Substitutions in a nanobody against a Pseudomonas carrier domain-containing protein

The target, a carrier domain-containing protein from Pseudomonas: MVDVVVMKQMIKLEIETVIVAILADKLVVDVDAVTSSARLVEDLGADSLNFLDIALEINCVLGIELPPEGLASIRNVEDLYRVVHQAIAQASV

The starting nanobody: QLQLVESGGGLVQAGGSMRLSCAASRNLVSYGTMWHRQAPGKQRELVAKIGLLTTDYADSVKGRFTISRDNTKNTVYLQMNSLKVEDTAVYYCAAFTEYSDELYWGQGTQVTVSS

Here is the predicted structure of the unmutated complex.
């Protein structure tokens, strides 16, 4: 029997791994620094150009379009995860 | 609703090769995708799976089968080499997302390996 719960968690984790890789690359930080509680500006050094560049890369890699309203609410990495997962869920409907 | 259609099955001699295709009705970028098979009188079993970053295989097919995805064609493939009579089965494509309640399944394609 196929364990759907395990498979869903695998996909969720892989999505977040991709997000961490994009953040580390665009902000020039170690992946270890990109924790769920890390603040994009204060902890990881993002500016407004970095944020736009990150959002565009996420859209491209995951085949989604991040909603502008959700982007304004992002302060830390966990917020970004939430907005991305919501966008994926809506694109799949 | 996601729809999956398998193709490429048929009759092949042992030692031969065959490629199965699973065409999707939409983009599979954020989906996990799997191949399962069901031989006569047996339970359906996982053959291979592909996520965003990883692949995995049943022990009985490792080194002989390769799963791959072409996102521009919304298609997942199963390349089957060094086929054995024991590989005879109906092969099913399945997909899931992080929020799926259950798997999306195709109709299956028959693979028959003759000795």
């Amino acid at each position: 029997m196929v364990d759907v719960v395990v498979m869903k968690q695998m996909i969720k984790l892989e999505i977040e791994t991709v997000i961490v890789a994009i953040l580390a690359d665009k902000l020039v930080v170690d992946v270890d620094a990109v924790t769920s509680s890390a603040r994009l500006v204060e902890d990881l050094g993002a500016d407004s150009l970095n944020f736009l560049d990150i959002a565009l890369e996420i859209n491209c890699v995951l085949g989604i379009e991040l909603p502008p309203e959700g982007l304004a609410s992002i302060r830390n990495v966990e917020d970004l995860y939430r907005v991305v997962h919501q966008a994926i869920a809506q694109a799949s409907v | 609703q996601l729809q999956l259609v398998e193709s490429g099955g048929g009759l092949v001699q042992a030692g031969g090769s065959m490629r199965l295709s699973c065409a999707a009705s939409r983009n599979l970028v954020s989906y996990g995708t799997m191949w399962h098979r069901q031989a006569p009188g047996k339970q359906r079993e996982l053959v291979a799976k592909i996520g965003l970053l990883t692949t995995d295989y049943a022990d009985s097919v490792k080194g002989r089968f390769t799963i791959s995805r072409d996102n521009t064609k919304n298609t997942v493939y199963l390349q089957m080499n060094s086929l054995k009579v024991e590989d005879t089965a109906v092969y099913y494509c399945a997909a899931f997302t992080e929020y799926s309640d259950e798997l999306y399944w195709g109709q299956g394609t028959q693979v028959t390996v003759s000795s």

The site is largely helical. Target residues M7, M10, I11, I15, L62 and I88 offer nonpolar surface, while K8, K12, E14 and H85 supply polar groups. Numbering runs sequentially along each chain and follows no antibody scheme. Every structure and outcome here is computed, with no experiment to confirm it. Each round alters the nanobody in the working design, the best version so far.

1. Nanobody F96, in CDR3, rests against target M7, M10 and I11. Is the effect of F96A on predicted affinity positive, negative, or null? Positive, and the substitution is kept. Alanine only grazes I11, but nanobody L52 now reaches target L62, and nanobody E98 reaches I11. Removing the ring may let the surrounding loops settle more comfortably.

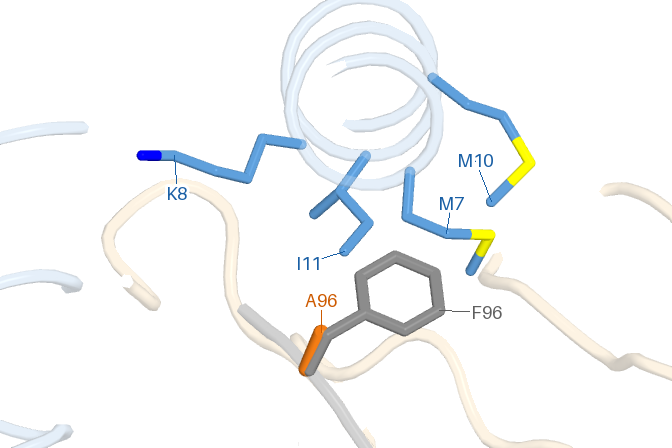
F96A beside target M7, K8, M10 and I11, with the old side chain gray, the new one orange and target residues blue. Here and below, any dashes link polar atoms that lie close in one sampled model; the discussion ignores those that don't recur across predictions.

2. T33V changes a CDR1 residue with no steady contact, and Y99N replaces a CDR3 tyrosine that touches target A89 and hydrogen-bonds to the H85 backbone. Is predicted binding preserved? Preserved and improved, so both carry forward. V33 brushes target M7, and N99 keeps only the A89 contact. Nanobody K49 gains target M7 and E98 gains target K12 and I15, while L52 leaves target L62. Either substitution could be responsible.

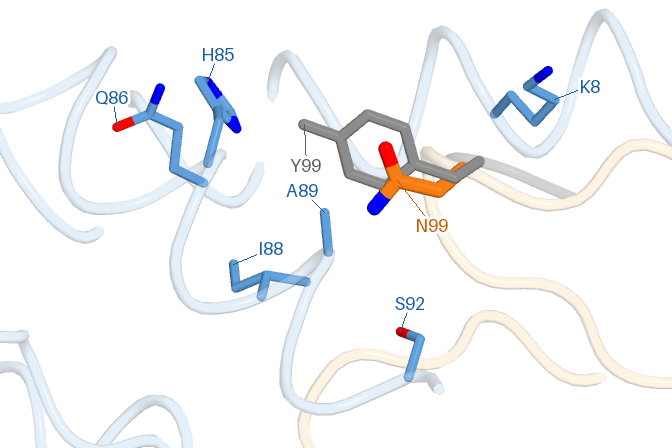
Y99N near target H85, I88 and A89.

3. In CDR2, L52 lies against target I11 and I15 and hydrogen-bonds through its backbone to E14; in CDR3, the S100 backbone bonds to target K8. Is the L52W and S100Y variant predicted to bind worse than the working design? Yes, far worse. The nanobody cannot be placed reliably, so there are no contacts to interpret. One or both large rings may simply not fit.

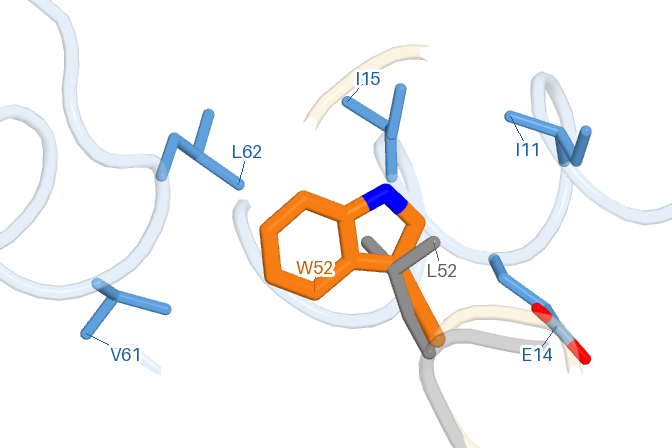
L52W with target I11, E14, I15 and L62.

4. M34, in CDR1, touches target M7, while E98, in CDR3, lies along target K12, I15 and H85 and hydrogen-bonds to that histidine. What do M34L and E98K together do to predicted affinity? They lower it sharply. L34 still meets M7, but K98 retains only a contact with H85, without the bond, and nanobody K49 loses M7. Reversing a charge beside target K12 is a plausible cause, though the pair leaves that unproven.

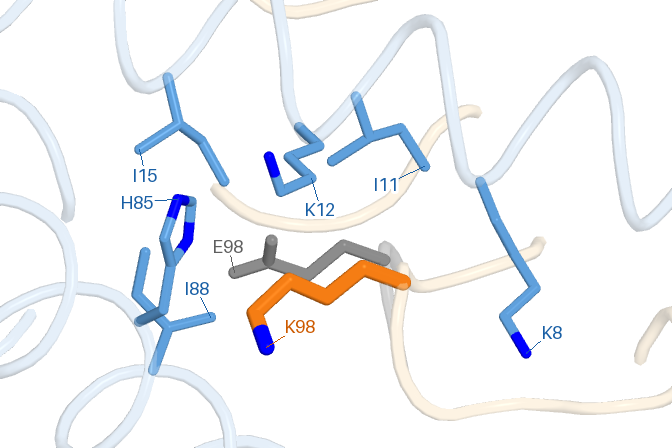
E98K among target K8, K12, I15 and H85.

5. S30, in CDR1, hydrogen-bonds to the backbone of target L62. Does modelled binding survive S30R? Yes, essentially unchanged, and serine stays. Arginine bonds to the backbones of target L62 and G63 and leans on L62, I64 and I88. The cost of confining a long, charged side chain may cancel those gains.

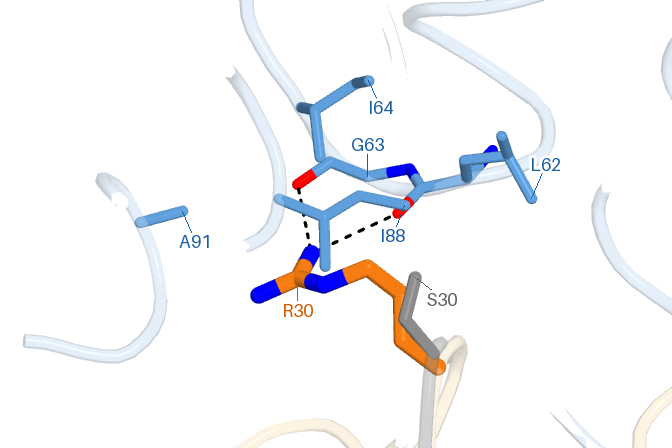
S30R beside target L62, G63, I64 and I88.

6. K49, in CDR2, touches target M7. Is K49L expected to bind worse than the working design? No, it is equivalent and is not adopted. Leucine meets target M7 and M10, and nanobody M34 reaches target V2, but nanobody H36 loses its hydrogen bond to target D3. The trade appears even.

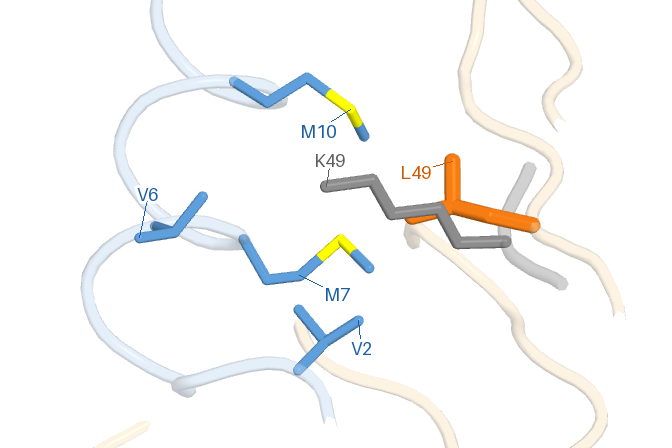
K49L with target V2, M7 and M10.

7. E98Q removes the charge from the glutamate that contacts target K12, I15 and H85. Does predicted affinity rise, fall, or hold? It holds, and glutamate stays. Glutamine keeps the H85 hydrogen bond, adds one to that residue's backbone, and touches target I11, K12, I15 and I88. A negative charge therefore seems dispensable when similar shape and hydrogen bonding remain.

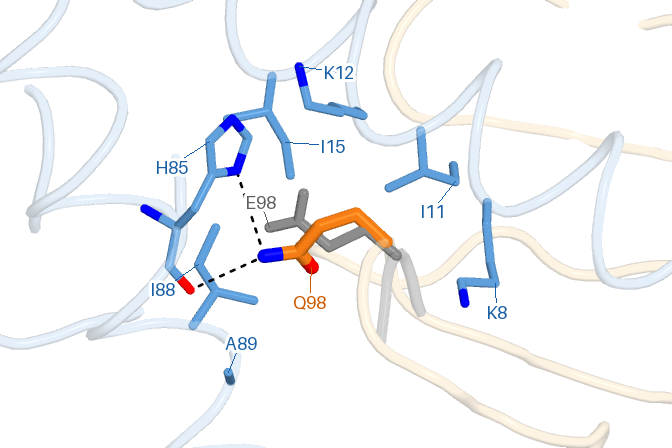
E98Q among target I11, K12, I15, H85 and I88.

8. S30D puts an acid in place of the serine bonded to the target's L62 backbone. Is predicted binding preserved? Yes, essentially, so the working design stands. Aspartate gives up the bond and sits against target L62 and I88. That nonpolar surface probably offers a carboxylate little net reward.

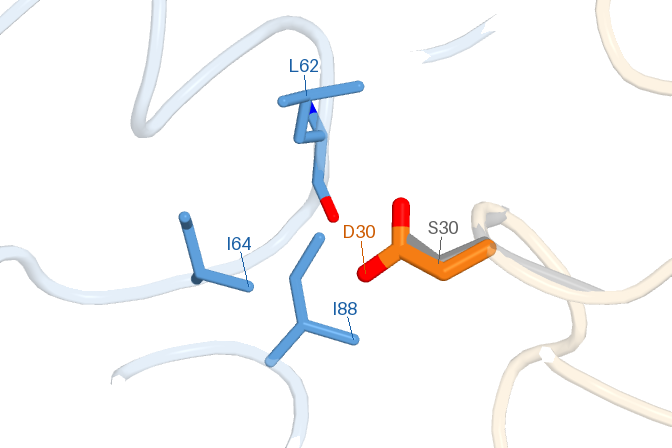
S30D near target L62, I64 and I88.

9. L52D replaces the leucine lying against target I11 and I15. Is this variant a weaker predicted binder than the working design? Yes, it is. The backbone bond to target E14 survives, but both isoleucine contacts vanish, as do the links from nanobody S30 to target L62 and from E98 to target K12. This patch likely needs a nonpolar partner, and E14 may also repel the acid.

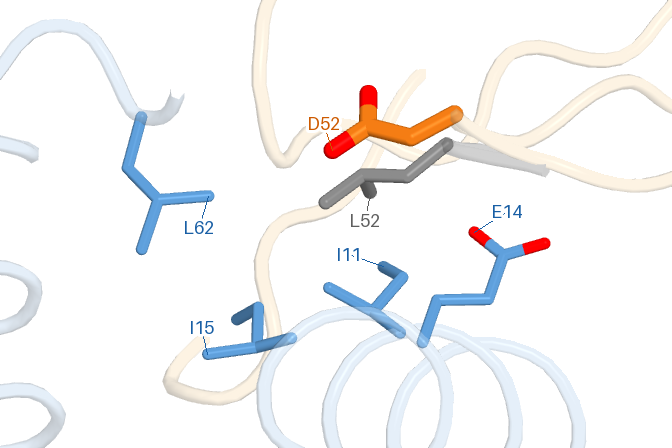
L52D beside target I11, E14 and I15.

10. G32, in CDR1, only skims target M7 and I11, while E98 contacts target K12, I15 and H85. Is the computed effect of G32L with E98Y on affinity positive, negative, or null? Strongly negative. L32 presses against M7 and I11, and Y98 bonds to H85 while spreading over target K8, I11, I15 and I88. However, nanobody H36, K49 and S100 lose their respective links to target D3, M7 and K8. Added bulk at either position may push the rest of the interface out of place.

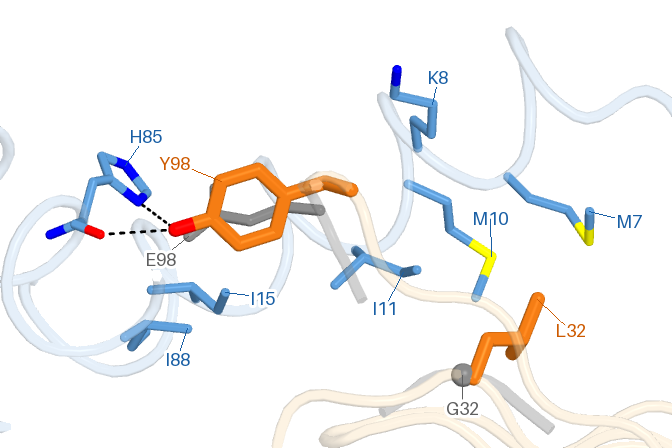
G32L and E98Y with target M7, K8, I11, H85 and I88.

11. L53, in CDR2, covers target E14, T17 and V18 and bonds to E14 through its backbone. Does L53Y preserve modelled binding? Yes, at about the same level, and leucine stays. Tyrosine keeps the E14 interactions but leaves T17 and V18, while nanobody T54 gains target M10. The lost contacts seem modest or replaceable.

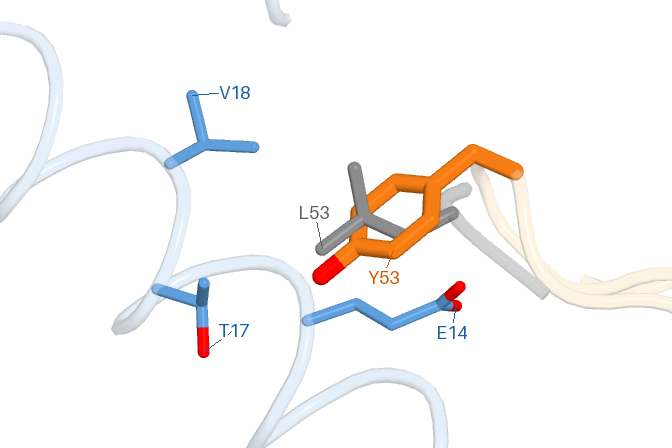
L53Y near target E14, T17 and V18.

12. K49M swaps the lysine touching target M7 for an uncharged chain of similar length. Is predicted binding any worse? No, it is equivalent, and lysine remains. Methionine meets M7 and M10, and nanobody H36, R44 and L46 pick up contacts at target M1 and V2, but the H36 bond to target D3 goes. As with leucine, gains and losses apparently balance.

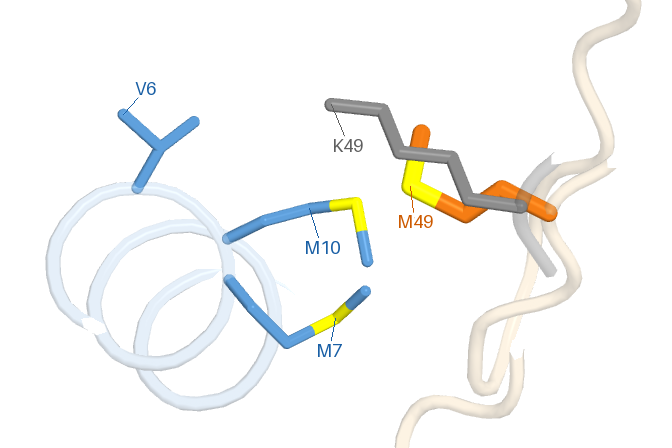
K49M beside target V6, M7 and M10.

13. L53N replaces the leucine over target E14, T17 and V18, and A96N enlarges the alanine that brushes target V4, M7 and I11. Which way, if either, does predicted affinity move? Steeply down. N53 keeps only its backbone bond to E14, and N96 meets M7. Nanobody T54 gains contact with E14, and D101 forms a salt bridge with target K8. Polar amides may be costly against this largely nonpolar surface, but their separate effects are unknown.

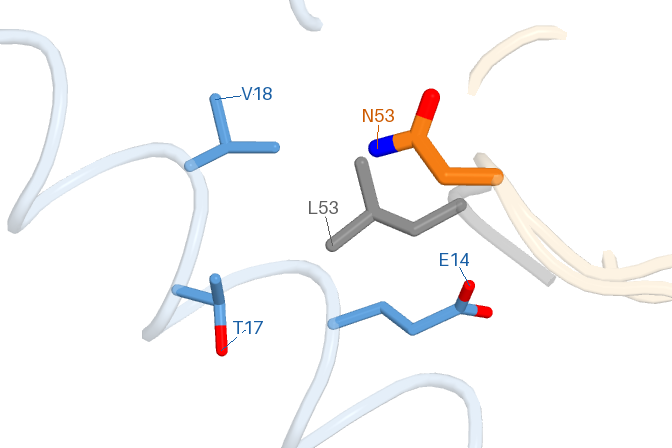
L53N with target E14, T17 and V18.

14. V33T restores threonine where valine grazes target M7, and S100E replaces the serine whose backbone bonds to target K8. Is predicted binding preserved? No, it is reduced. Both contacts persist and nanobody D101 pairs with K8, yet S30 loses its bond to target L62 and E98 leaves target I15. The local contacts do not explain the decline, and neither substitution can be singled out.

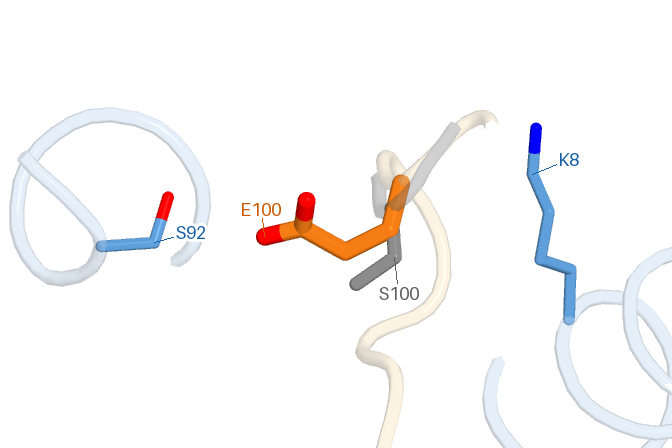
S100E near target K8 and S92.

15. A96P puts proline where alanine lightly touches target V4, M7 and I11. Is it expected to bind worse than the working design? Yes, it is worse. Proline meets target K8, and contacts shift widely: nanobody N27, S30 and L52 gain some, while E98 loses target K12 and I15 and H36 loses target D3. Proline's constrained backbone may reshape CDR3.

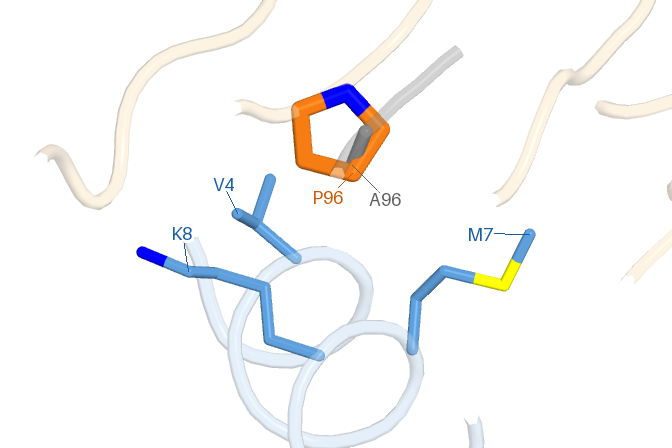
A96P beside target V4, M7 and K8.

16. S30V removes the hydroxyl from the position that bonds to the target's L62 backbone. Is the effect on predicted affinity positive, negative, or null? Positive, and valine joins the working design. It loses the bond but nestles against target L62 and I88, while nanobody E98 trades target I15 for I88. Arginine and aspartate reach this patch without benefit, which suggests that covering it pays when the side chain is compact and nonpolar.

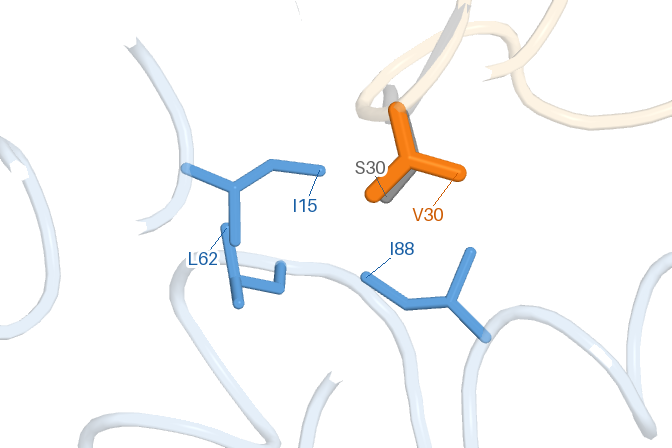
S30V with target I15, L62 and I88.

17. T54, in CDR2, hydrogen-bonds to target E14 through both backbone and side chain. Is modelled binding preserved in T54S? Yes, essentially preserved, and threonine stays. Serine makes both bonds, so the methyl group seems to contribute little.

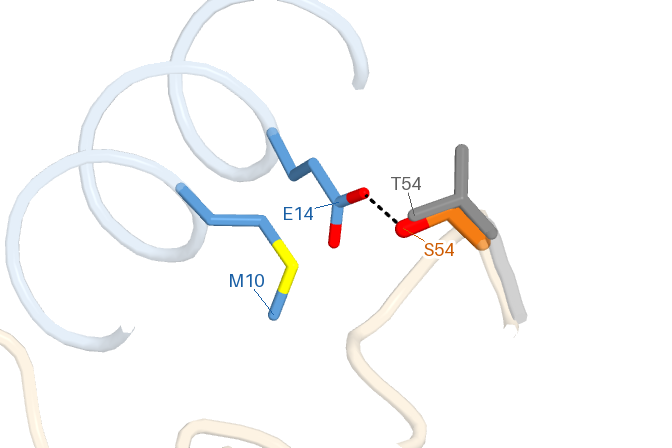
T54S near target M10 and E14.

The best design overall carries S30V, T33V, F96A and Y99N, has a confidently modelled interface, and is predicted to bind far better than the start: QLQLVESGGGLVQAGGSMRLSCAASRNLVVYGVMWHRQAPGKQRELVAKIGLLTTDYADSVKGRFTISRDNTKNTVYLQMNSLKVEDTAVYYCAAATENSDELYWGQGTQVTVSS

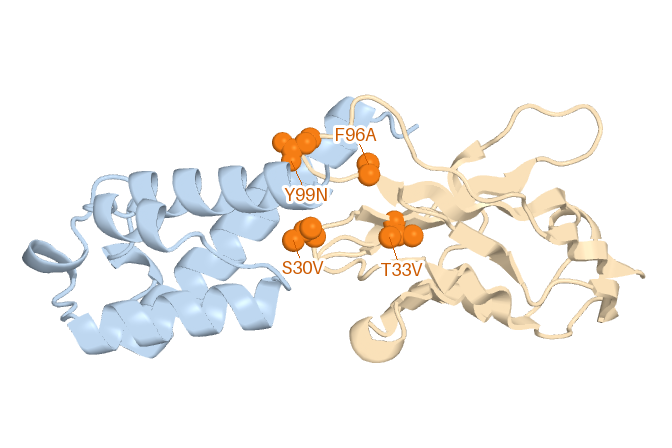
The final complex, with the target pale blue, the nanobody pale orange and side chains that differ from the start as orange spheres.

What, then, does this target want from a binder? The predictions favor moderately sized nonpolar side chains on its nonpolar patches: valine at nanobody position 30 against target L62 and I88, and leucine at 52 against target I11 and I15. At 96, alanine does better than phenylalanine or proline. V33 and N99 are favored as a pair.

The favored designs also hold target E14 with the backbone of nanobody residues 52 to 54 and a hydroxyl at 54, target H85 with glutamate or glutamine at 98, and target K8 with the backbone at 100. Position 49 accepts lysine, leucine or methionine, and 53 accepts leucine or tyrosine.

The predictions argue against an acid at 52 and, with less certainty because the substitutions come in pairs, against added bulk at 32, large rings at 52, 98 or 100, lysine at 98, glutamate at 100, and asparagine at 53 or 96. Throughout, they favor a side chain that suits its surroundings over one that merely touches more of the target.